# Side-chain swaps in a nanobody against an Oxalobacter thiol:disulfide interchange protein

The target is a thiol:disulfide interchange protein from Oxalobacter: MEKIGLPKELAIKIVKGDGKRVIALFADPNCHYCQQFEKNLEDVNNVTVYVFPYNILSVDSMHLSHAIWCSPDPAKAWENWMLRKERPDAPSAECVFPNDKILELGAELKVRATPTIYFADGSRVEGAIPAQGMEEKFAAIQSA

The starting nanobody, numbered sequentially along its chain: EVQLVESGGGLVQAGGSLRLSCVASGIIVSKHLLAWYRQPPGNERDWVATIIKDLTFYADSVKGRFTVSRDNAKNTLYLQMNSLEPEDTATYYCWDQKNDIWGQGTLVTVSS

Computed backbone of the complex, before any changes:
């Protein structure tokens, strides 16, 4: 994350199309608005999404994010859960999910809602912004 | 050993207020994600509120009525419950996410 220096190693990287437009996403996997945002992203191409699983809404969120993080293909596991409620296999005992570091990052950035989306210019949006809103943000960033 | 002990539950009329306490030992409350859950009679535990550092999050059903806070000197988490409704009747639990540890609960009964 270029403008605010977000630590990519704490994120699940999802690449769509040429991936040239970059966003960061703080999302709880059991948040209804986060799930709606994932559906909205189906209509957005040419974007790289760095997903920071921000587990604040349920006990299950932490366990689910751990399993997704530790899956063979975390990007696919995240999409499968968010779009179709397909739960991944339990993580191996040796796989460590950096939950505490992601929570600390979110608290430092004052992330008080899910989803929260950061754009390449450092601006952020709270809520399940529709695909058209995403394209408007990208266009504004490109012409700035 | 990590322990969480809730107290402050009781019988209250609708519209009333209660403050619940969760005294922690074996952890430092200011360094953990802590949460309140509640279990209505015959139902599953439902999330109520979360606190991490200076951020708080609330279930829609309690927003504006409940406030989570902590007292670091007493290593204690609080839930201030105002404008109580009969639907708030439940056993209330505090939860420490890092250790996945629950308290034993405190019963709140809201009469109409």

Binding is judged here from the interfaces of predicted structures, so structures and outcomes alike are computed rather than measured.

## L33F+L55H

L33F+L55H is predicted to impair binding severely. In the template, for now the starting design, CDR1 residue L33 rests against target I56 and L103, while L55 in CDR2 meets target A107 and K110. The variant cannot be placed reliably, so although the rings may fit poorly where the leucines sat, neither swap can be singled out.

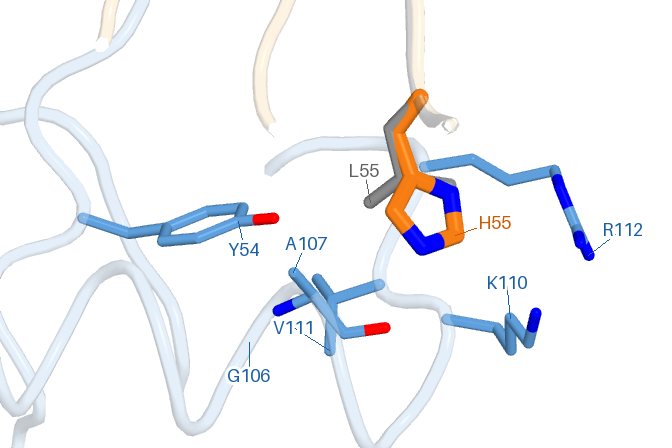
L55H overlaid on the template's pose near target A107 and K110, with the old side chain gray, the new one orange and target residues blue. These views use one predicted model apiece and draw its polar contacts as dashes; some don't hold up in repeat predictions, and the text doesn't count them.

## K53R

K53R is predicted to be neutral. This CDR2 lysine lies against target A107; arginine keeps that contact and adds salt bridges to target E104 and E108. The charges are complementary, but the cost of shedding water may cancel the gain. The template keeps lysine.

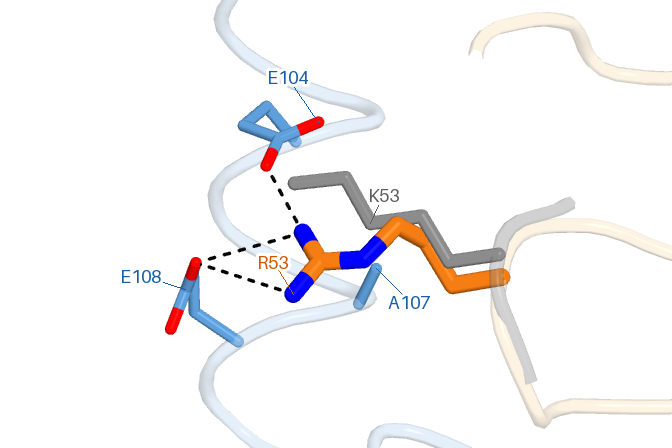
K53R with target E104, A107 and E108.

## I52F+F57L

Together, the CDR2 swaps I52F+F57L are predicted to be highly damaging. F52 retains isoleucine's contact with target L103 and also reaches A107. However, where F57 spanned target Y54, I56 and R112, the smaller leucine touches only I56. Losing that broad aromatic surface is a plausible cause, though the pair does not isolate it.

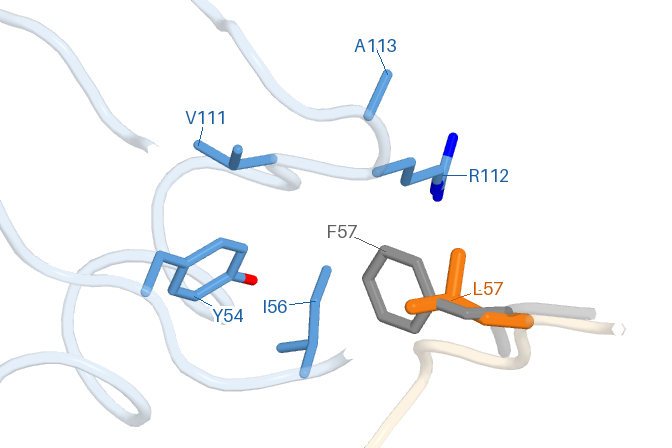
F57L with target Y54, I56 and R112.

## Q97Y+K98R

In CDR3, Q97Y+K98R is predicted to be strongly deleterious. Binder Q97 hydrogen-bonds to target N99 and the backbone of N55 while leaning on M62, and binder K98 forms a salt bridge with target D100. The variant has no dependable pose. Arginine preserves the charge, whereas tyrosine probably cannot reproduce the bonding geometry of glutamine's amide.

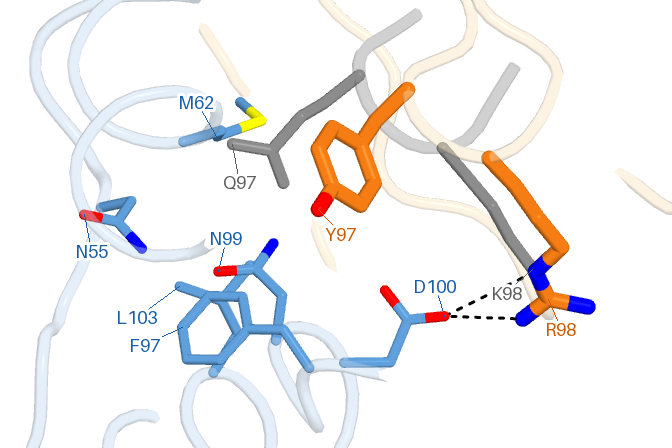
Q97Y+K98R with target N55, M62, N99 and D100.

## K98R+D100H

K98R+D100H is predicted to impair binding. R98 maintains the salt bridge to target D100. The binder's own D100, in CDR3, only grazes target V59 and H63, and its histidine replacement settles against target M62. With one interaction kept and another added, the contacts do not explain the decline.

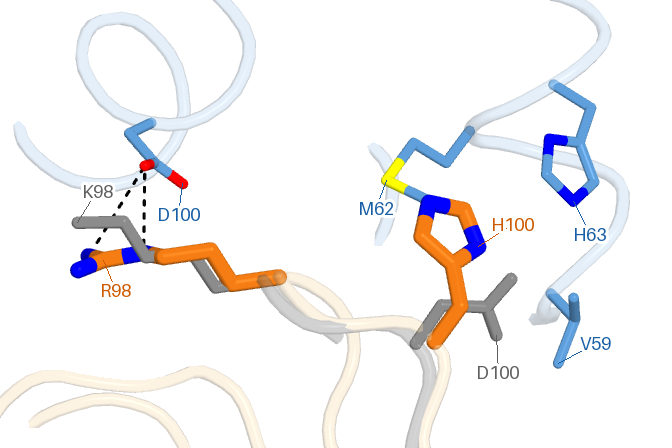
K98R+D100H with target V59, M62, H63 and D100.

## I52L

I52L is predicted to improve binding. Isoleucine touches only target L103, whereas leucine also reaches Y54 and A107. Moving the branch one carbon outward apparently suits this hydrophobic patch without adding bulk. This variant becomes the template.

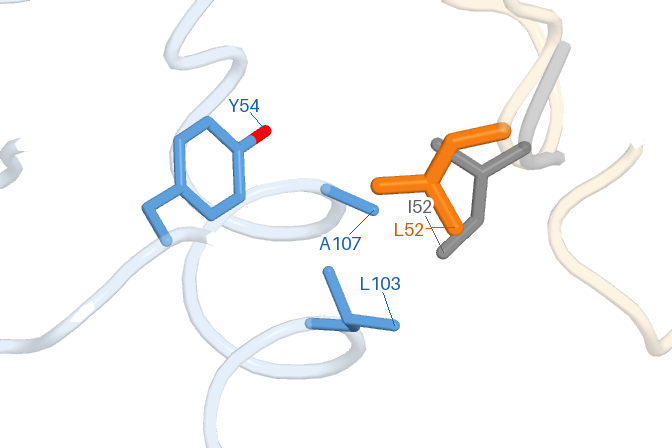
I52L with target Y54, L103 and A107.

## L33M

L33M is predicted to be very damaging. Methionine touches the same target residues as leucine, I56 and L103, but binder Q97 loses its hydrogen bonds to target N99 and the N55 backbone. The effect looks indirect: the shape of residue 33 may help hold CDR3 in position.

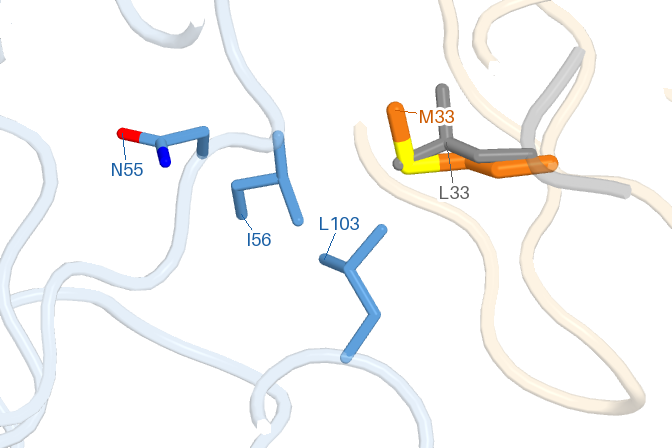
L33M with target N55, I56 and L103.

## K53R+Q97Y

For K53R+Q97Y, binding is predicted to be greatly impaired. No credible pose emerges to show what replaces the contact of binder K53 with target A107, or those of Q97 with target N55, M62 and N99. Since K53R alone appeared neutral on the earlier template, suspicion falls on the tyrosine.

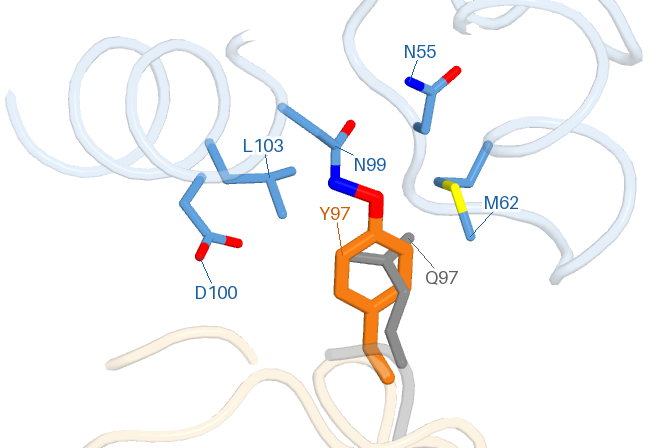
Q97Y with target N55, M62 and N99.

## L52M

L52M is predicted to be sharply deleterious. Methionine meets target Y54, L103 and A107 just as leucine does, so the contacts offer no explanation. Its more flexible chain may cost more to immobilize; hydrophobicity alone seems insufficient here.

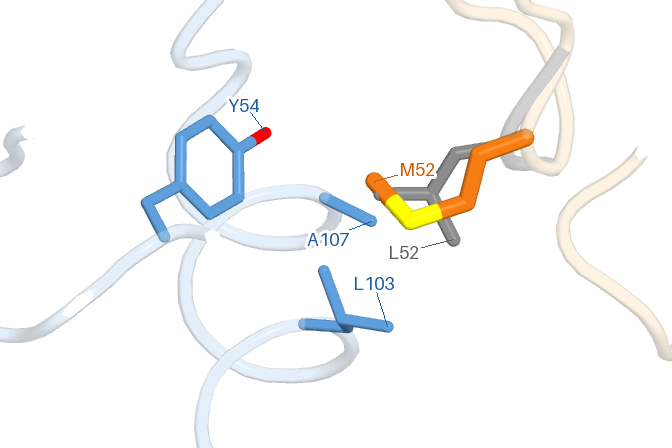
L52M with target Y54, L103 and A107.

## D54P

The CDR2 swap D54P is predicted to impair binding markedly. Aspartate forms a salt bridge with target K110, while proline makes no lasting contact, and neighboring binder L55 slips off target A107. Proline both removes the charge and constrains the backbone, and either could be responsible.

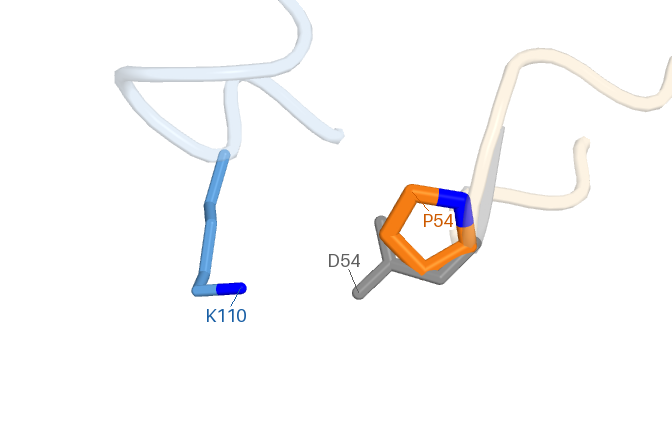
D54P with target K110.

## K53Y

K53Y is predicted to be tolerated, with essentially no change. Tyrosine preserves lysine's contact with target A107 and also lies along E104. Lysine, arginine and tyrosine all offer nonpolar surface to the alanine, which may matter more than their end groups. Lysine stays in the template.

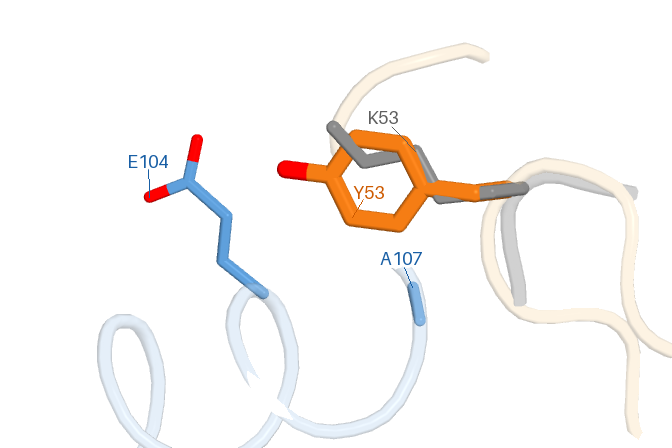
K53Y with target E104 and A107.

## K98G

K98G is predicted to be deleterious. Glycine gives up the salt bridge to target D100 and makes no persistent contact, while binder L55, over in CDR2, loses target A107. The missing charge may matter, but so may a looser CDR3 backbone.

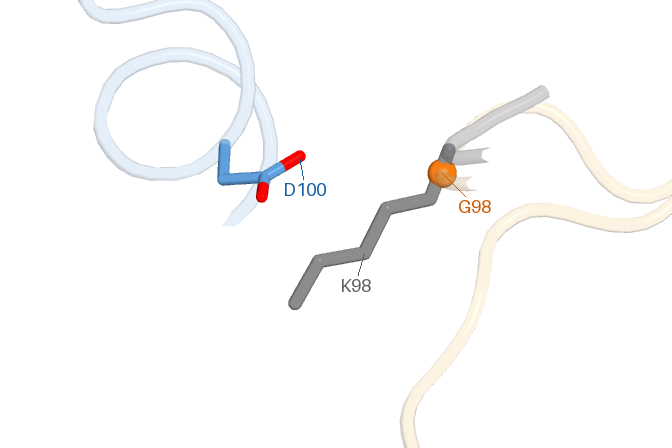
K98G with target D100.

## Q97Y+K98R

On the template carrying L52, Q97Y+K98R is again predicted to be highly damaging. The pose is too uncertain to show what replaces Q97's hydrogen bonds to target N55 and N99, or K98's pairing with target D100. Every variant containing Y97 behaves this way, implicating that swap, although it is never tested alone.

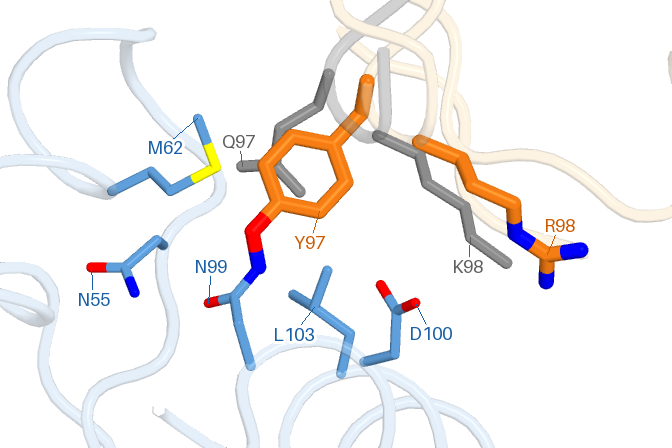
Q97Y+K98R with target N55, M62, N99 and D100.

## L52W+D100I

L52W+D100I is predicted to be advantageous. Tryptophan gives up leucine's contact with target Y54 but lies along the helical residues L103, E104 and A107, and hydrogen-bonds to the L103 backbone, presumably through its indole NH. Binder I100 replaces a marginally engaged aspartate with a nonpolar side chain against target M62.

Elsewhere, binder K53 gains a salt bridge to target E104 and framework D60 a hydrogen bond to target Y33, while binder L55 leaves target A107. Both swaps make chemical sense, but their contributions cannot be separated. Both enter the template.

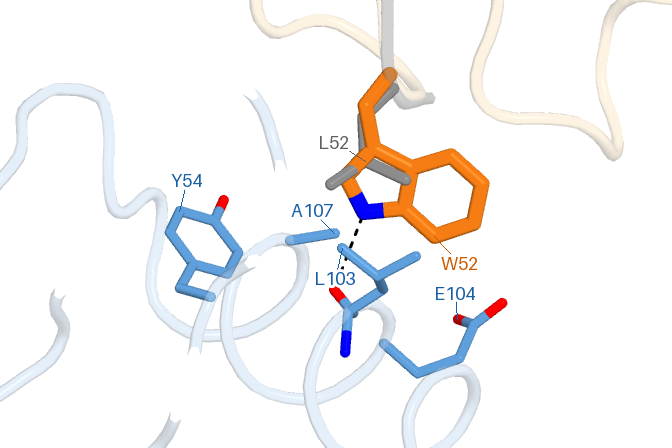
L52W with target Y54, L103, E104 and A107.

## W52K+D54S

W52K+D54S is predicted to impair binding drastically, and the variant has no trustworthy pose. Lysine puts a flexible, charged chain where tryptophan covered target L103, E104 and A107, and serine removes the charge that paired with target K110. Either change could undermine CDR2.

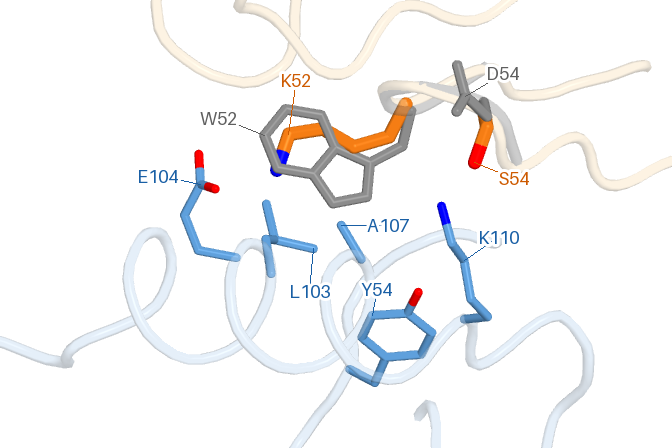
W52K+D54S overlaid on the template's pose near target L103, E104, A107 and K110.

## T50A+K98Q

T50A+K98Q is predicted to be damaging. In CDR2, T50 hydrogen-bonds to the backbone of target I56, which alanine, lacking a hydroxyl, merely brushes. Binder K98 has only a marginal contact with target D100 in this template, as does glutamine. The lost hydrogen bond is therefore the likelier cause, though it is not isolated.

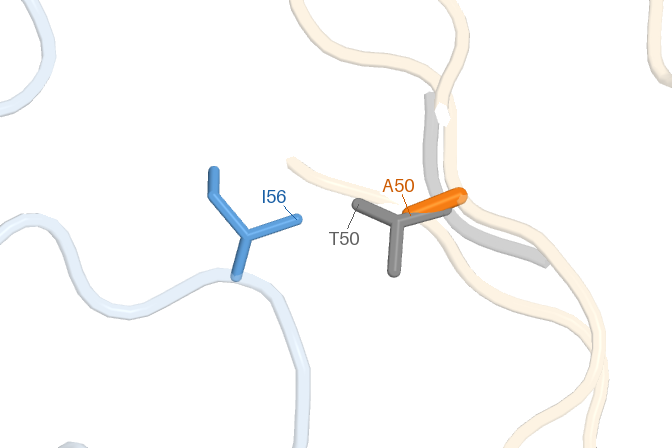
T50A with target I56.

## The resulting design

The best design carries I52W+D100I relative to the start, reached by way of L52. It is predicted to bind far better than the starting nanobody, with a confidently modelled interface.

Its sequence is: EVQLVESGGGLVQAGGSLRLSCVASGIIVSKHLLAWYRQPPGNERDWVATIWKDLTFYADSVKGRFTVSRDNAKNTLYLQMNSLEPEDTATYYCWDQKNIIWGQGTLVTVSS

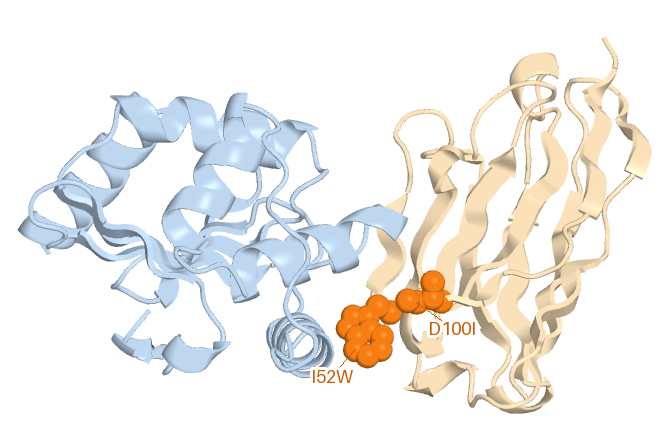
The final complex, with the target pale blue, the binder pale orange and side chains that differ from the start as orange spheres.

## What this target wants from a binder

Along the target helix bearing L103 and A107, the predictions favor a well-fitted hydrophobic side chain at binder position 52: leucine, or tryptophan alongside I100, which meets target M62. They also favor retaining D54 opposite target K110, while position 53 accepts lysine, arginine or tyrosine.

Around the target loop from Y54 to S58, the models favor a broad aromatic at binder 57, a hydroxyl at 50 and glutamine's amide at 97, though this evidence comes from paired swaps. Leucine at 33 appears to support the Q97 hydrogen bonds, and lysine remains the safest choice at 98. Binder Y37, W95 and W102 against target V59, and W47 against target L57, supply further aromatic contacts but are never varied.

The predictions disfavor methionine at binder 33 or 52, proline at 54, glycine at 98 and every tested combination with tyrosine at 97. They favor fitting the hydrophobic surfaces while preserving the existing hydrogen bonds, since extra contacts alone do not reliably improve predicted binding.